Nanobody mutations against a Kribbella RimI-like enzyme

The target is a ribosomal protein S18 acetylase RimI-like enzyme from Kribbella.

Target sequence: MNVREATEADVDTAVDTLTQALVDYPMTRACLDPDGYVERLTQYHRLFLTGIGLPHGGVWVTDDVSAVAIWFPPGLPADVFARHSAAFEELTGSRTALTAEYAKAIALFHPRDPFWLLALAAVHPDRQRQGLGRAVIAPGLATADAAHSPAFVETQDPANVGFYESLGFTVIAELELPHRGPMHYAMYRAADQAGL

Starting nanobody, numbered sequentially along the chain: EVQLVESGGGLVQPGGSLTLSCAASGFTLSNYVMAWYRQAPGKKRELVAGITDSGSTFYMDSVKGRFTISRDNAKNSVYLQMNSLRAEDTAVYYCARYDVFKGLPFLAEISWGQGTLVTVSS

Modelled complex:
């Protein structure tokens, strides 16, 4: 099993992997309009992948695209995200106000200094528990280490906390999102941990 | 025109108290997450305390129990009550407004005030 950078040829398969793995993920179940949810989730992942990850970040896949990691580099201008805001708002639909409340609740816990963001990562349900998640995330961590940059990840699934801790992240904030929303964990990996 | 104007800084002895105020204009405070940051000489600007539009609060560990952030939406103002001040609290304190993007929960822009100096010295 090899991990490589994704290309445009991988997009459809990567979006399918992300969508199958994350179909019941708490944040997207809360934030995307429930009407036509799976289609919205598919387009949500496609927008992150093709609108931001491939053009501006680092996207890593296994050879069969059964695992995907999307990394955003430090210091992306706000315009990179803002130009897609209308498209994302269409996907949240009736949940746009709730999504804004969630964004406000977590904004205080985003690190002040620039960081590499692990924006999305998933392993196809049929390939889980084979070390593919760690493998597909590792190149972005290596990139951050080479740049002496911290890394940041957020999760709303407490089962992921131990996994990210094993990669050198520590929980810096933990809160229940508004309106009895899911738990939210902000996790930070300091620069220069490994000394390499 | 968005403006954040801090006031209430000054010289205070260790163990003393100050109240910082941030008067907001050009926008309706009630819709925004607000925060106080500080920057000591030669240090990076750091988050001290934050308050969400719903009133939930956050504090850095070194100020918990000593500082209290509050908002008064009717006066379009945010406050930082600082008690039991220590020399390490000496810094320029900045009011900050967070703008989140709709549909993008991980991204916010920050608008800053000009800052107010707090000096804790014998």
């Amino acid at each position: 099993m090899n991990v490589r950078e994704a290309t445009e040829a991988d997009v459809d398969t990567a979006v399918d992997t992300l969508t199958q793995a994350l179909v019941d993920y708490p944040m997207t179940r809360a934030c995307l309009d429930p009407d036509g949810y799976v289609e919205r989730l598919t387009q949500y992942h496609r927008l992150f992948l093709t609108g931001i990850g491939l053009p501006h970040g680092g996207v890593w896949v296994t050879d069969d695209v059964s695992a995907v990691a999307i990394w955003f580099p430090p210091g992306l201008p706000a315009d990179v995200f803002a130009r897609h805001s209308a498209a994302f708002e269409e996907l949240t639909g009736s949940r746009t106000a709730l999504t804004a409340e969630y964004a406000k609740a977590i904004a205080l816990f985003h690190p002040r200094d620039p960081f590499w963001l692990l924006a999305l990562a998933a392993v196809h349900p049929d390939r889980q528990r084979q070390g593919l998640g760690r493998a597909v995330i590792a190149p972005g961590l290596a990139t951050a280490d080479a740049a002496h940059s911290p890394a940041f990840v957020e999760t709303q699934d407490p089962a992921n906390v131990g996994f990210y801790e094993s990669l050198g992240f520590t929980v810096i904030a933990e809160l229940e999102l508004p309106h009895r929303g899911p738990m939210h964990y902000a996790m930070y990996r300091a620069a220069d941990q490994a000394g390499l | 025109e968005v403006q954040l104007v801090e006031s209430g800084g000054g010289l205070v002895q260790p163990g003393g108290s100050l109240t910082l105020s941030c008067a907001a204009s050009g926008f309706t405070l009630s819709n925004y997450v607000m925060a106080w940051y500080r920057q000591a000489p030669g240090k990076k600007r750091e988050l001290v305390a934050g308050i969400t539009d719903s009133g939930s609060t956050f504090y850095m560990d070194s100020v918990k129990g000593r500082f209290t952030i509050s908002r008064d939406n009717a006066k379009n103002s945010v406050y930082l009550q600082m008690n039991s001040l220590r020399a390490e609290d000496t810094a320029v304190y900045y009011c900050a407004r967070y703008d989140v993007f709709k549909g993008l929960p991980f991204l916010a822009e920050i608008s800053w005030g000009q800052g107010t100096l707090v000096t804790v010295s014998s």

All structures and effects on binding are computed from a model's assessment of the interface, and none is measured.

Round 1 applies Val33→Phe/Phe58→Gln/Tyr98→Leu/Leu104→Tyr to the starting nanobody, the first template, and predicted affinity falls sharply. The original residues contact target Phe48, Phe81, Phe88, Lys104 and Ala107 through Phe109. The variant cannot be placed reliably, and no single mutation can be blamed.

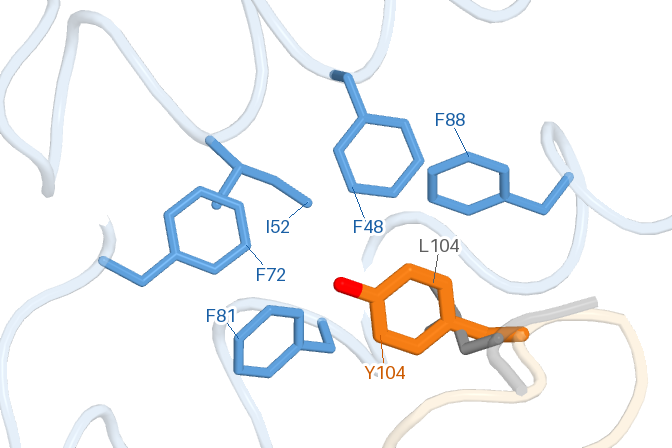
Leu104→Tyr near target Phe48, Phe81 and Phe88, with the old side chain gray, the new one orange and target residues blue. Only one of the repeated predictions is pictured each time, with dashes for its possible hydrogen bonds; the text goes by what most predictions agree on, which may be fewer bonds.

With Asp53→Ser/Val100→Trp/Leu104→Met in round 2, computed binding goes down steeply. The template's Asp53 forms a salt bridge with target Lys104, while its Val100 and Leu104 provide nonpolar packing. No dependable pose shows what replaces these contacts.

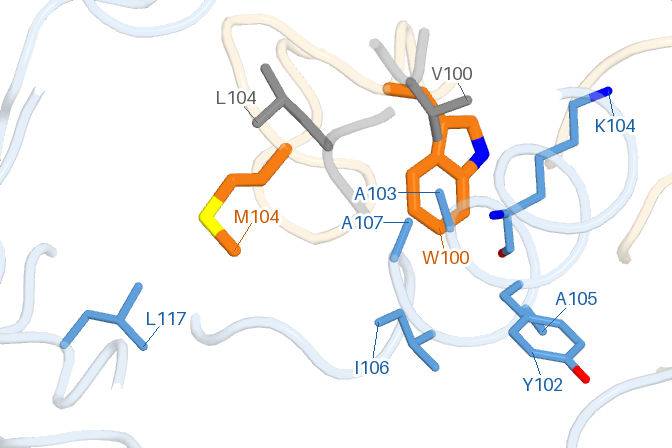
Leu104→Met/Val100→Trp overlaid on the template pose, near target Ala103, Lys104 and Ala107.

Round 3 tests Asp53→Gln alone, and predicted affinity decreases greatly. Neutral glutamine cannot keep this CDR2 salt bridge to target Lys104, and the binding mode becomes uncertain. The charge pair probably anchors the loop, and its loss could also account for round 2.

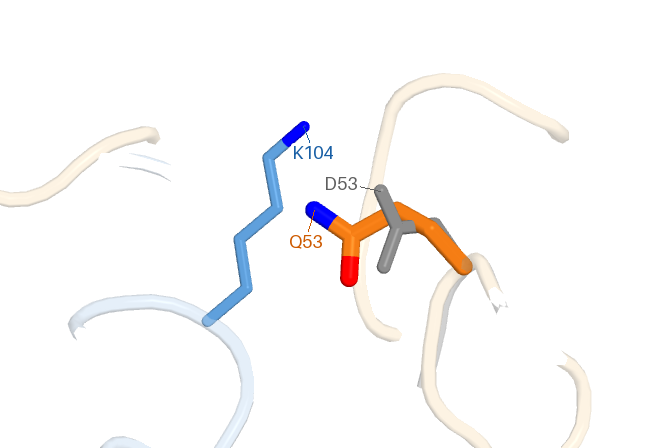
Asp53→Gln overlaid on the template pose, beside target Lys104.

In round 4, Asn31→Glu leaves computed binding about level and is not kept. Both CDR1 residues hydrogen-bond to target Lys104 through their backbone, which may explain why the side chain matters little.

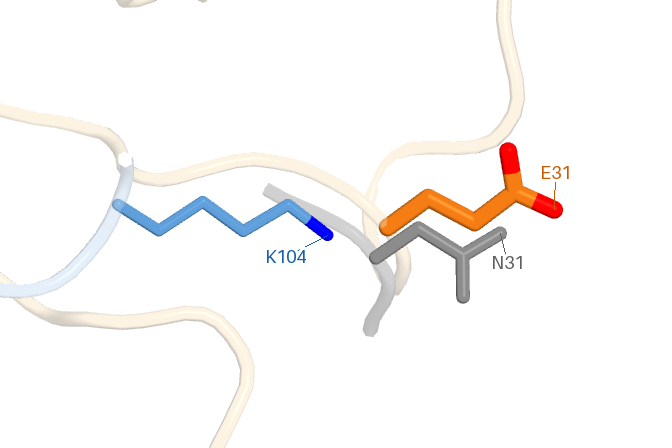
Asn31→Glu beside target Lys104.

Round 5 introduces Tyr98→Phe in CDR3, and predicted affinity holds steady. Either ring lies against target Ala107 and Leu108, suggesting that the hydroxyl adds little on this nonpolar patch. The template stays the same.

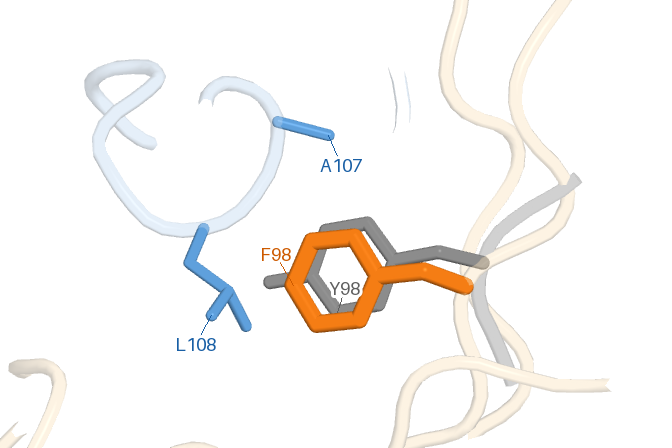
Tyr98→Phe beside target Ala107 and Leu108.

The Ala35→Tyr variant of round 6 is expected to be a much weaker binder. The CDR1 alanine only grazes target Leu108, and tyrosine yields no credible pose, possibly because there is no room for a ring.

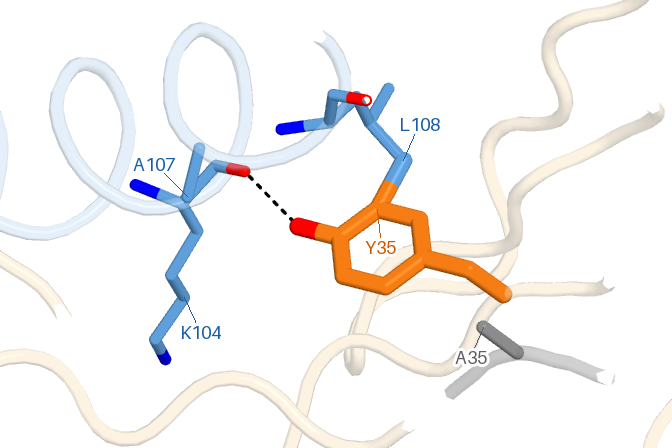
Ala35→Tyr near target Lys104, Ala107 and Leu108.

Ile51→Met, in round 7, makes little difference to predicted affinity and is set aside. The CDR2 isoleucine hardly reaches target Leu108, and methionine makes no lasting target contact.

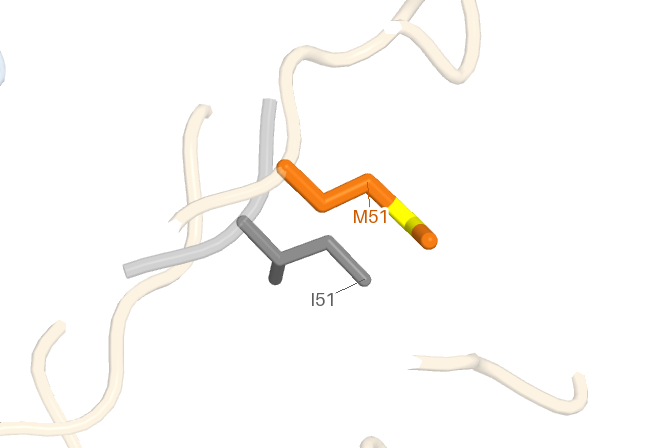
Ile51→Met, with no target residue close enough to draw.

Round 8 makes Val100→Phe in CDR3, and predicted affinity rises. Valine rests on target Ala103 and Lys104, whereas phenylalanine spans Lys104 and Ala107, plausibly covering the helix more effectively. Binder Met60 also gains contact with target Phe109. This variant becomes the template.

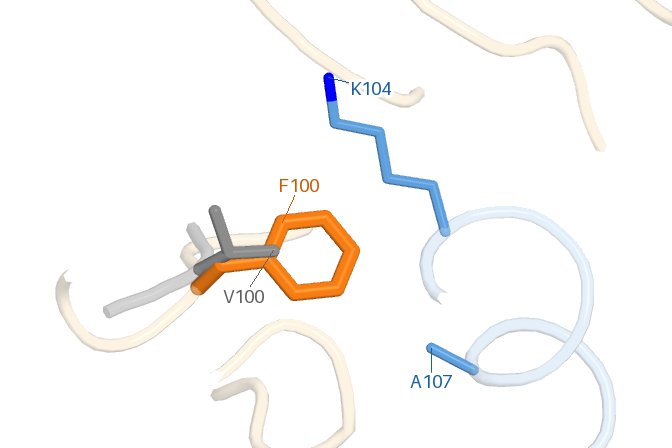
Val100→Phe near target Lys104 and Ala107, with the old binder overlaid on the new pose.

For Gly50→Val/Asp53→Ser/Phe58→Trp/Tyr59→Met in round 9, computed binding goes down markedly. These CDR2 mutations remove the salt bridge to target Lys104 and enlarge a ring nestled among target Ala105, Leu108, Phe109, Leu175 and Pro178. No reliable pose emerges, and round 3 suggests that losing the charge could suffice.

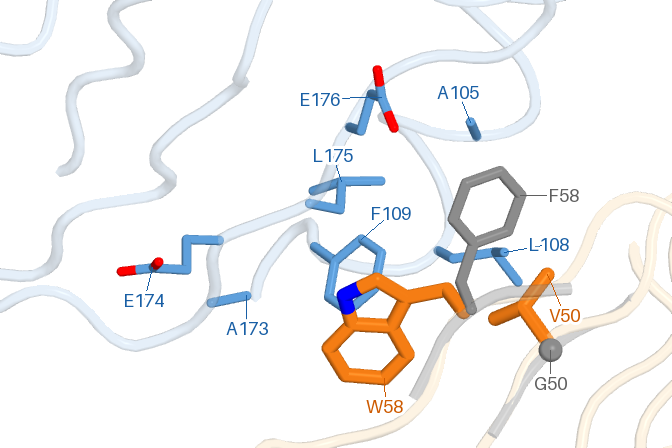
Phe58→Trp/Gly50→Val overlaid on the template pose, near target Leu108, Phe109 and Leu175.

Round 10 tries Phe106→Ile in CDR3, and predicted affinity decreases. Both side chains meet target Phe81, so the contacts do not explain the decline, although a branched residue may fit less well than a flat ring.

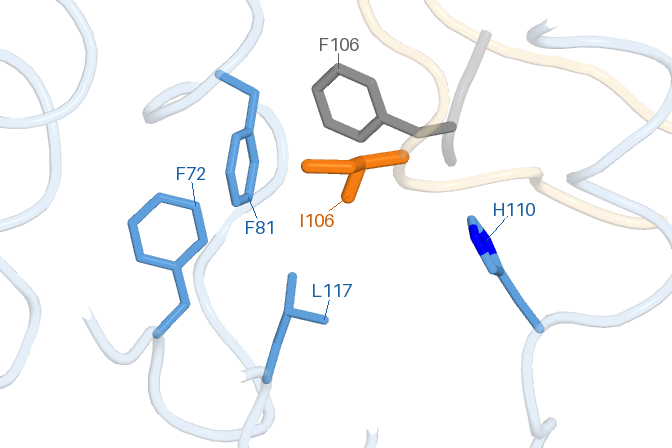
Phe106→Ile near target Phe72, Phe81, His110 and Leu117.

Thr52→Tyr in round 11 is expected to give a weaker binder. Threonine just brushes target Glu101, while tyrosine reaches target Lys104, Ala105 and Leu108 and hydrogen-bonds to the Ala105 backbone. However, the pose shifts, binder Ser54 loses its hydrogen bond to target Glu101, and binder Leu47 and Phe58 lose some packing. These losses apparently outweigh the gains.

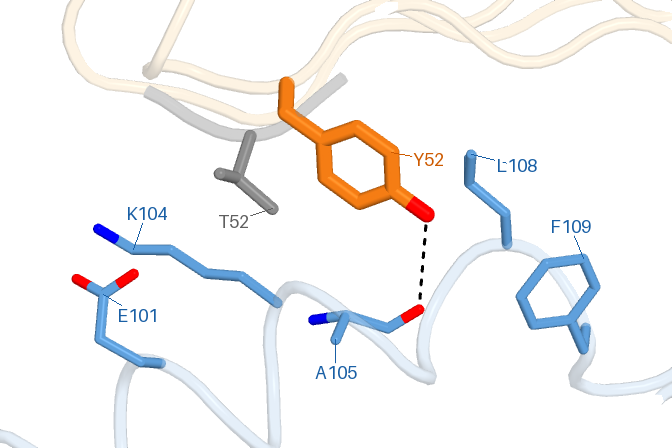
Thr52→Tyr near target Glu101, Lys104, Ala105 and Leu108.

With Phe106→Tyr in round 12, computed binding goes up. The ring exchanges target Phe81 for His110 and gains a hydrogen bond to target Glu154, while binder Leu107 takes up contact with Phe81. A hydroxyl seems to suit this partly polar spot, and the mutation joins the template.

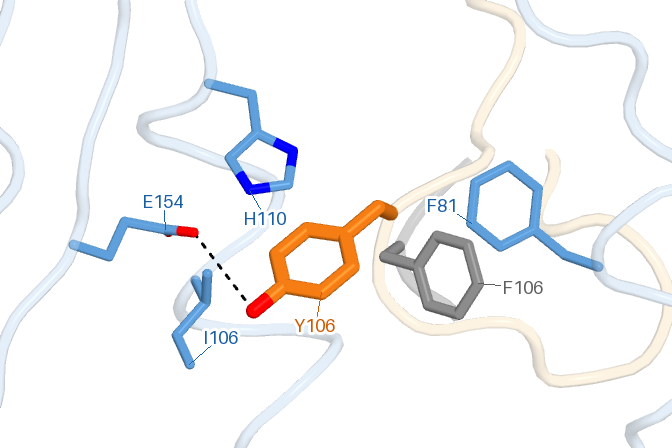
Phe106→Tyr near target Phe81, His110 and Glu154.

Round 13 combines Asn31→Asp/Phe100→Val/Pro105→Ser, and predicted affinity falls. Valine gives up target Ala107 for Ala103, aspartate scarcely meets target Lys104, and serine adds target Ile106 and Ala107 to proline's contact with Ala103. Undoing round 8 is a likely cost, and losing proline's rigidity may be another.

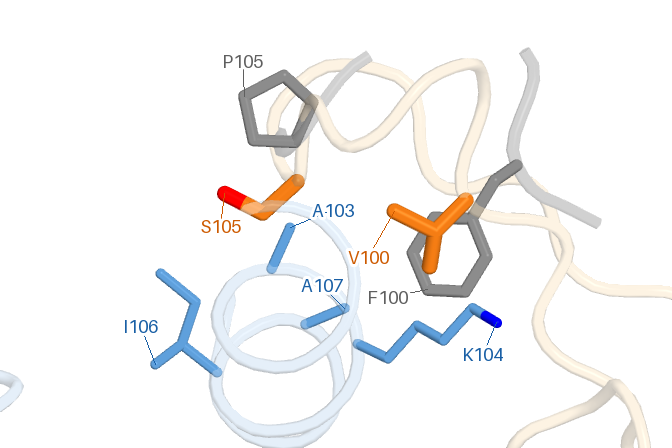
Pro105→Ser/Phe100→Val near target Ala103, Lys104, Ile106 and Ala107.

After Thr52→Asp/Ser54→Thr/Phe100→Arg/Tyr106→His in round 14, predicted affinity decreases steeply. In the template, Thr52 and Ser54 sit by target Glu101, Phe100 lies on target Lys104, and Tyr106 bonds to target Glu154. The new aspartate and arginine could each face a like charge, but the pose is too uncertain to confirm this.

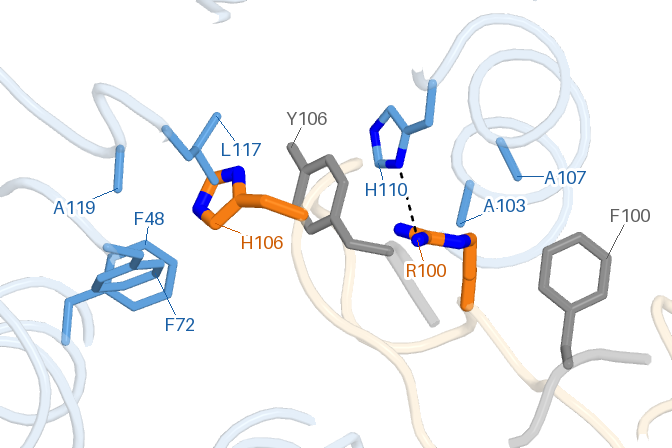
Tyr106→His/Phe100→Arg near target Phe48, Ala107, His110 and Leu117.

Round 15 brings Tyr98→Leu/Gly103→Leu/Leu104→Phe/Leu107→Phe into CDR3, and predicted affinity increases. Leu98 touches target Ala107 as well as Leu108, and Leu103 reaches target Thr96, Thr99 and Ala100, where glycine has no stable contact. Phe104 keeps target Phe81 and trades Ala82 for Ser85 and Phe88, while Phe107 extends to target Phe72, Leu76 and Phe115. Broader hydrophobic packing may outweigh the loss of binder Tyr106's hydrogen bond. All four mutations are carried forward.

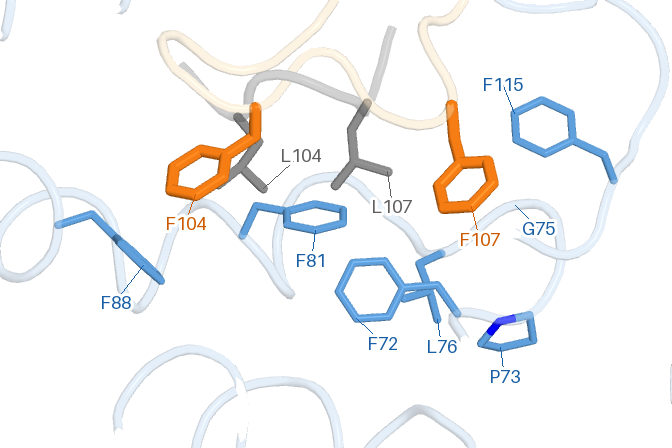
Leu107→Phe/Leu104→Phe near target Phe72, Phe81 and Phe88, with the old binder overlaid on the new pose.

The Phe58→Tyr/Phe101→Pro/Phe107→Gly variant of round 16 is expected to be a stronger binder. Tyr58 keeps the old ring's contacts except target Pro178. Pro101 rests on target Ala78, Phe81 and Ala82 instead of Ala82 and Ser85, and Gly107 gives up nearly all its packing. Nearby, binder Lys102 gains a backbone hydrogen bond to target Ser85, and binder Leu103 and Phe104 reach target Phe88 and Phe48, respectively. Proline and glycine may let the loop settle better, although their effects are not isolated. The set enters the template.

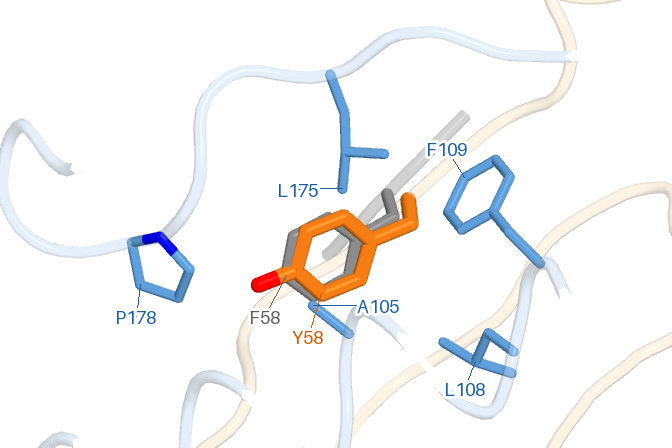
Phe58→Tyr near target Ala105, Leu108, Phe109, Leu175 and Pro178.

In round 17, Met34→Leu/Lys102→Arg/Leu103→Phe/Tyr106→Met leaves predicted affinity essentially unchanged. Arg102 preserves the salt bridge to target Glu89, Phe103 keeps leucine's partners, and Leu34 remains peripheral. Met106 retains target Phe81 and Leu117 but loses Phe48 and His110. The mutations seem tolerated together but are not adopted.

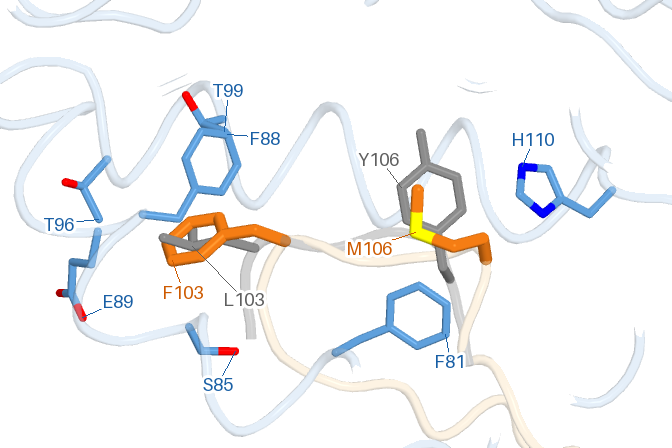
Leu103→Phe/Tyr106→Met near target Phe81, Phe88, Thr96 and His110.

Round 18 applies Tyr58→Phe/Pro101→Phe/Leu103→Gly/Ile110→Arg, and computed binding goes down sharply. Phe58 regains target Pro178, but Phe101 loses target Phe81, Gly103 sheds leucine's packing, and binder Lys102 loses its bond to target Ser85. Arg110 replaces packing against target Arg112 with a glancing contact, and binder Arg45 now approaches that same positive charge. Lost packing and repulsion probably both contribute.

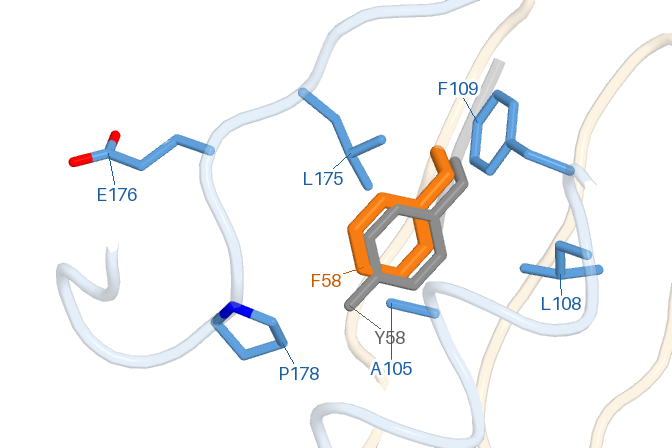
Tyr58→Phe near target Leu108, Phe109, Leu175 and Pro178.

The best design is the round 16 template, with predicted affinity far above the start and a confidently modelled interface. It carries Phe58→Tyr/Tyr98→Leu/Val100→Phe/Phe101→Pro/Gly103→Leu/Leu104→Phe/Phe106→Tyr/Leu107→Gly.

Final sequence: EVQLVESGGGLVQPGGSLTLSCAASGFTLSNYVMAWYRQAPGKKRELVAGITDSGSTYYMDSVKGRFTISRDNAKNSVYLQMNSLRAEDTAVYYCARLDFPKLFPYGAEISWGQGTLVTVSS

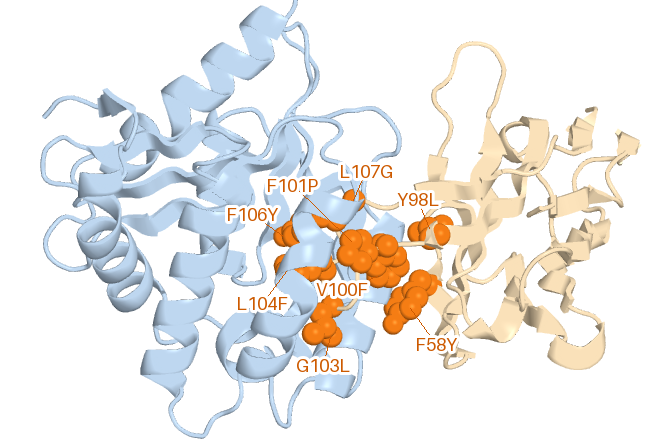
The final complex, with the target pale blue, the binder pale orange and side chains that differ from the start as orange spheres.

The predictions favor a binder that holds the target helix around Lys104 with both charge and packing. Binder Asp53 supplies the salt bridge, Ser54 hydrogen-bonds to target Glu101, Phe100 covers target Lys104 and Ala107, and an aromatic residue at 58 meets target Leu108 and Phe109. Single mutations support Asp53 and Phe100, as well as tyrosine over phenylalanine or isoleucine at binder position 106.

They also favor a largely hydrophobic CDR3 against target Phe48, Phe81 and Phe88, with bulky residues at 103 and 104, proline at 101 and glycine at 107, although this evidence comes from grouped mutations. At the edges, binder Lys102 and Lys44 pair with target Glu89 and Asp113. The predictions argue against neutralizing binder Asp53 or placing tyrosine at 35 or 52 and, less certainly, against arginine at 100 or 110, next to the target's own positive charges.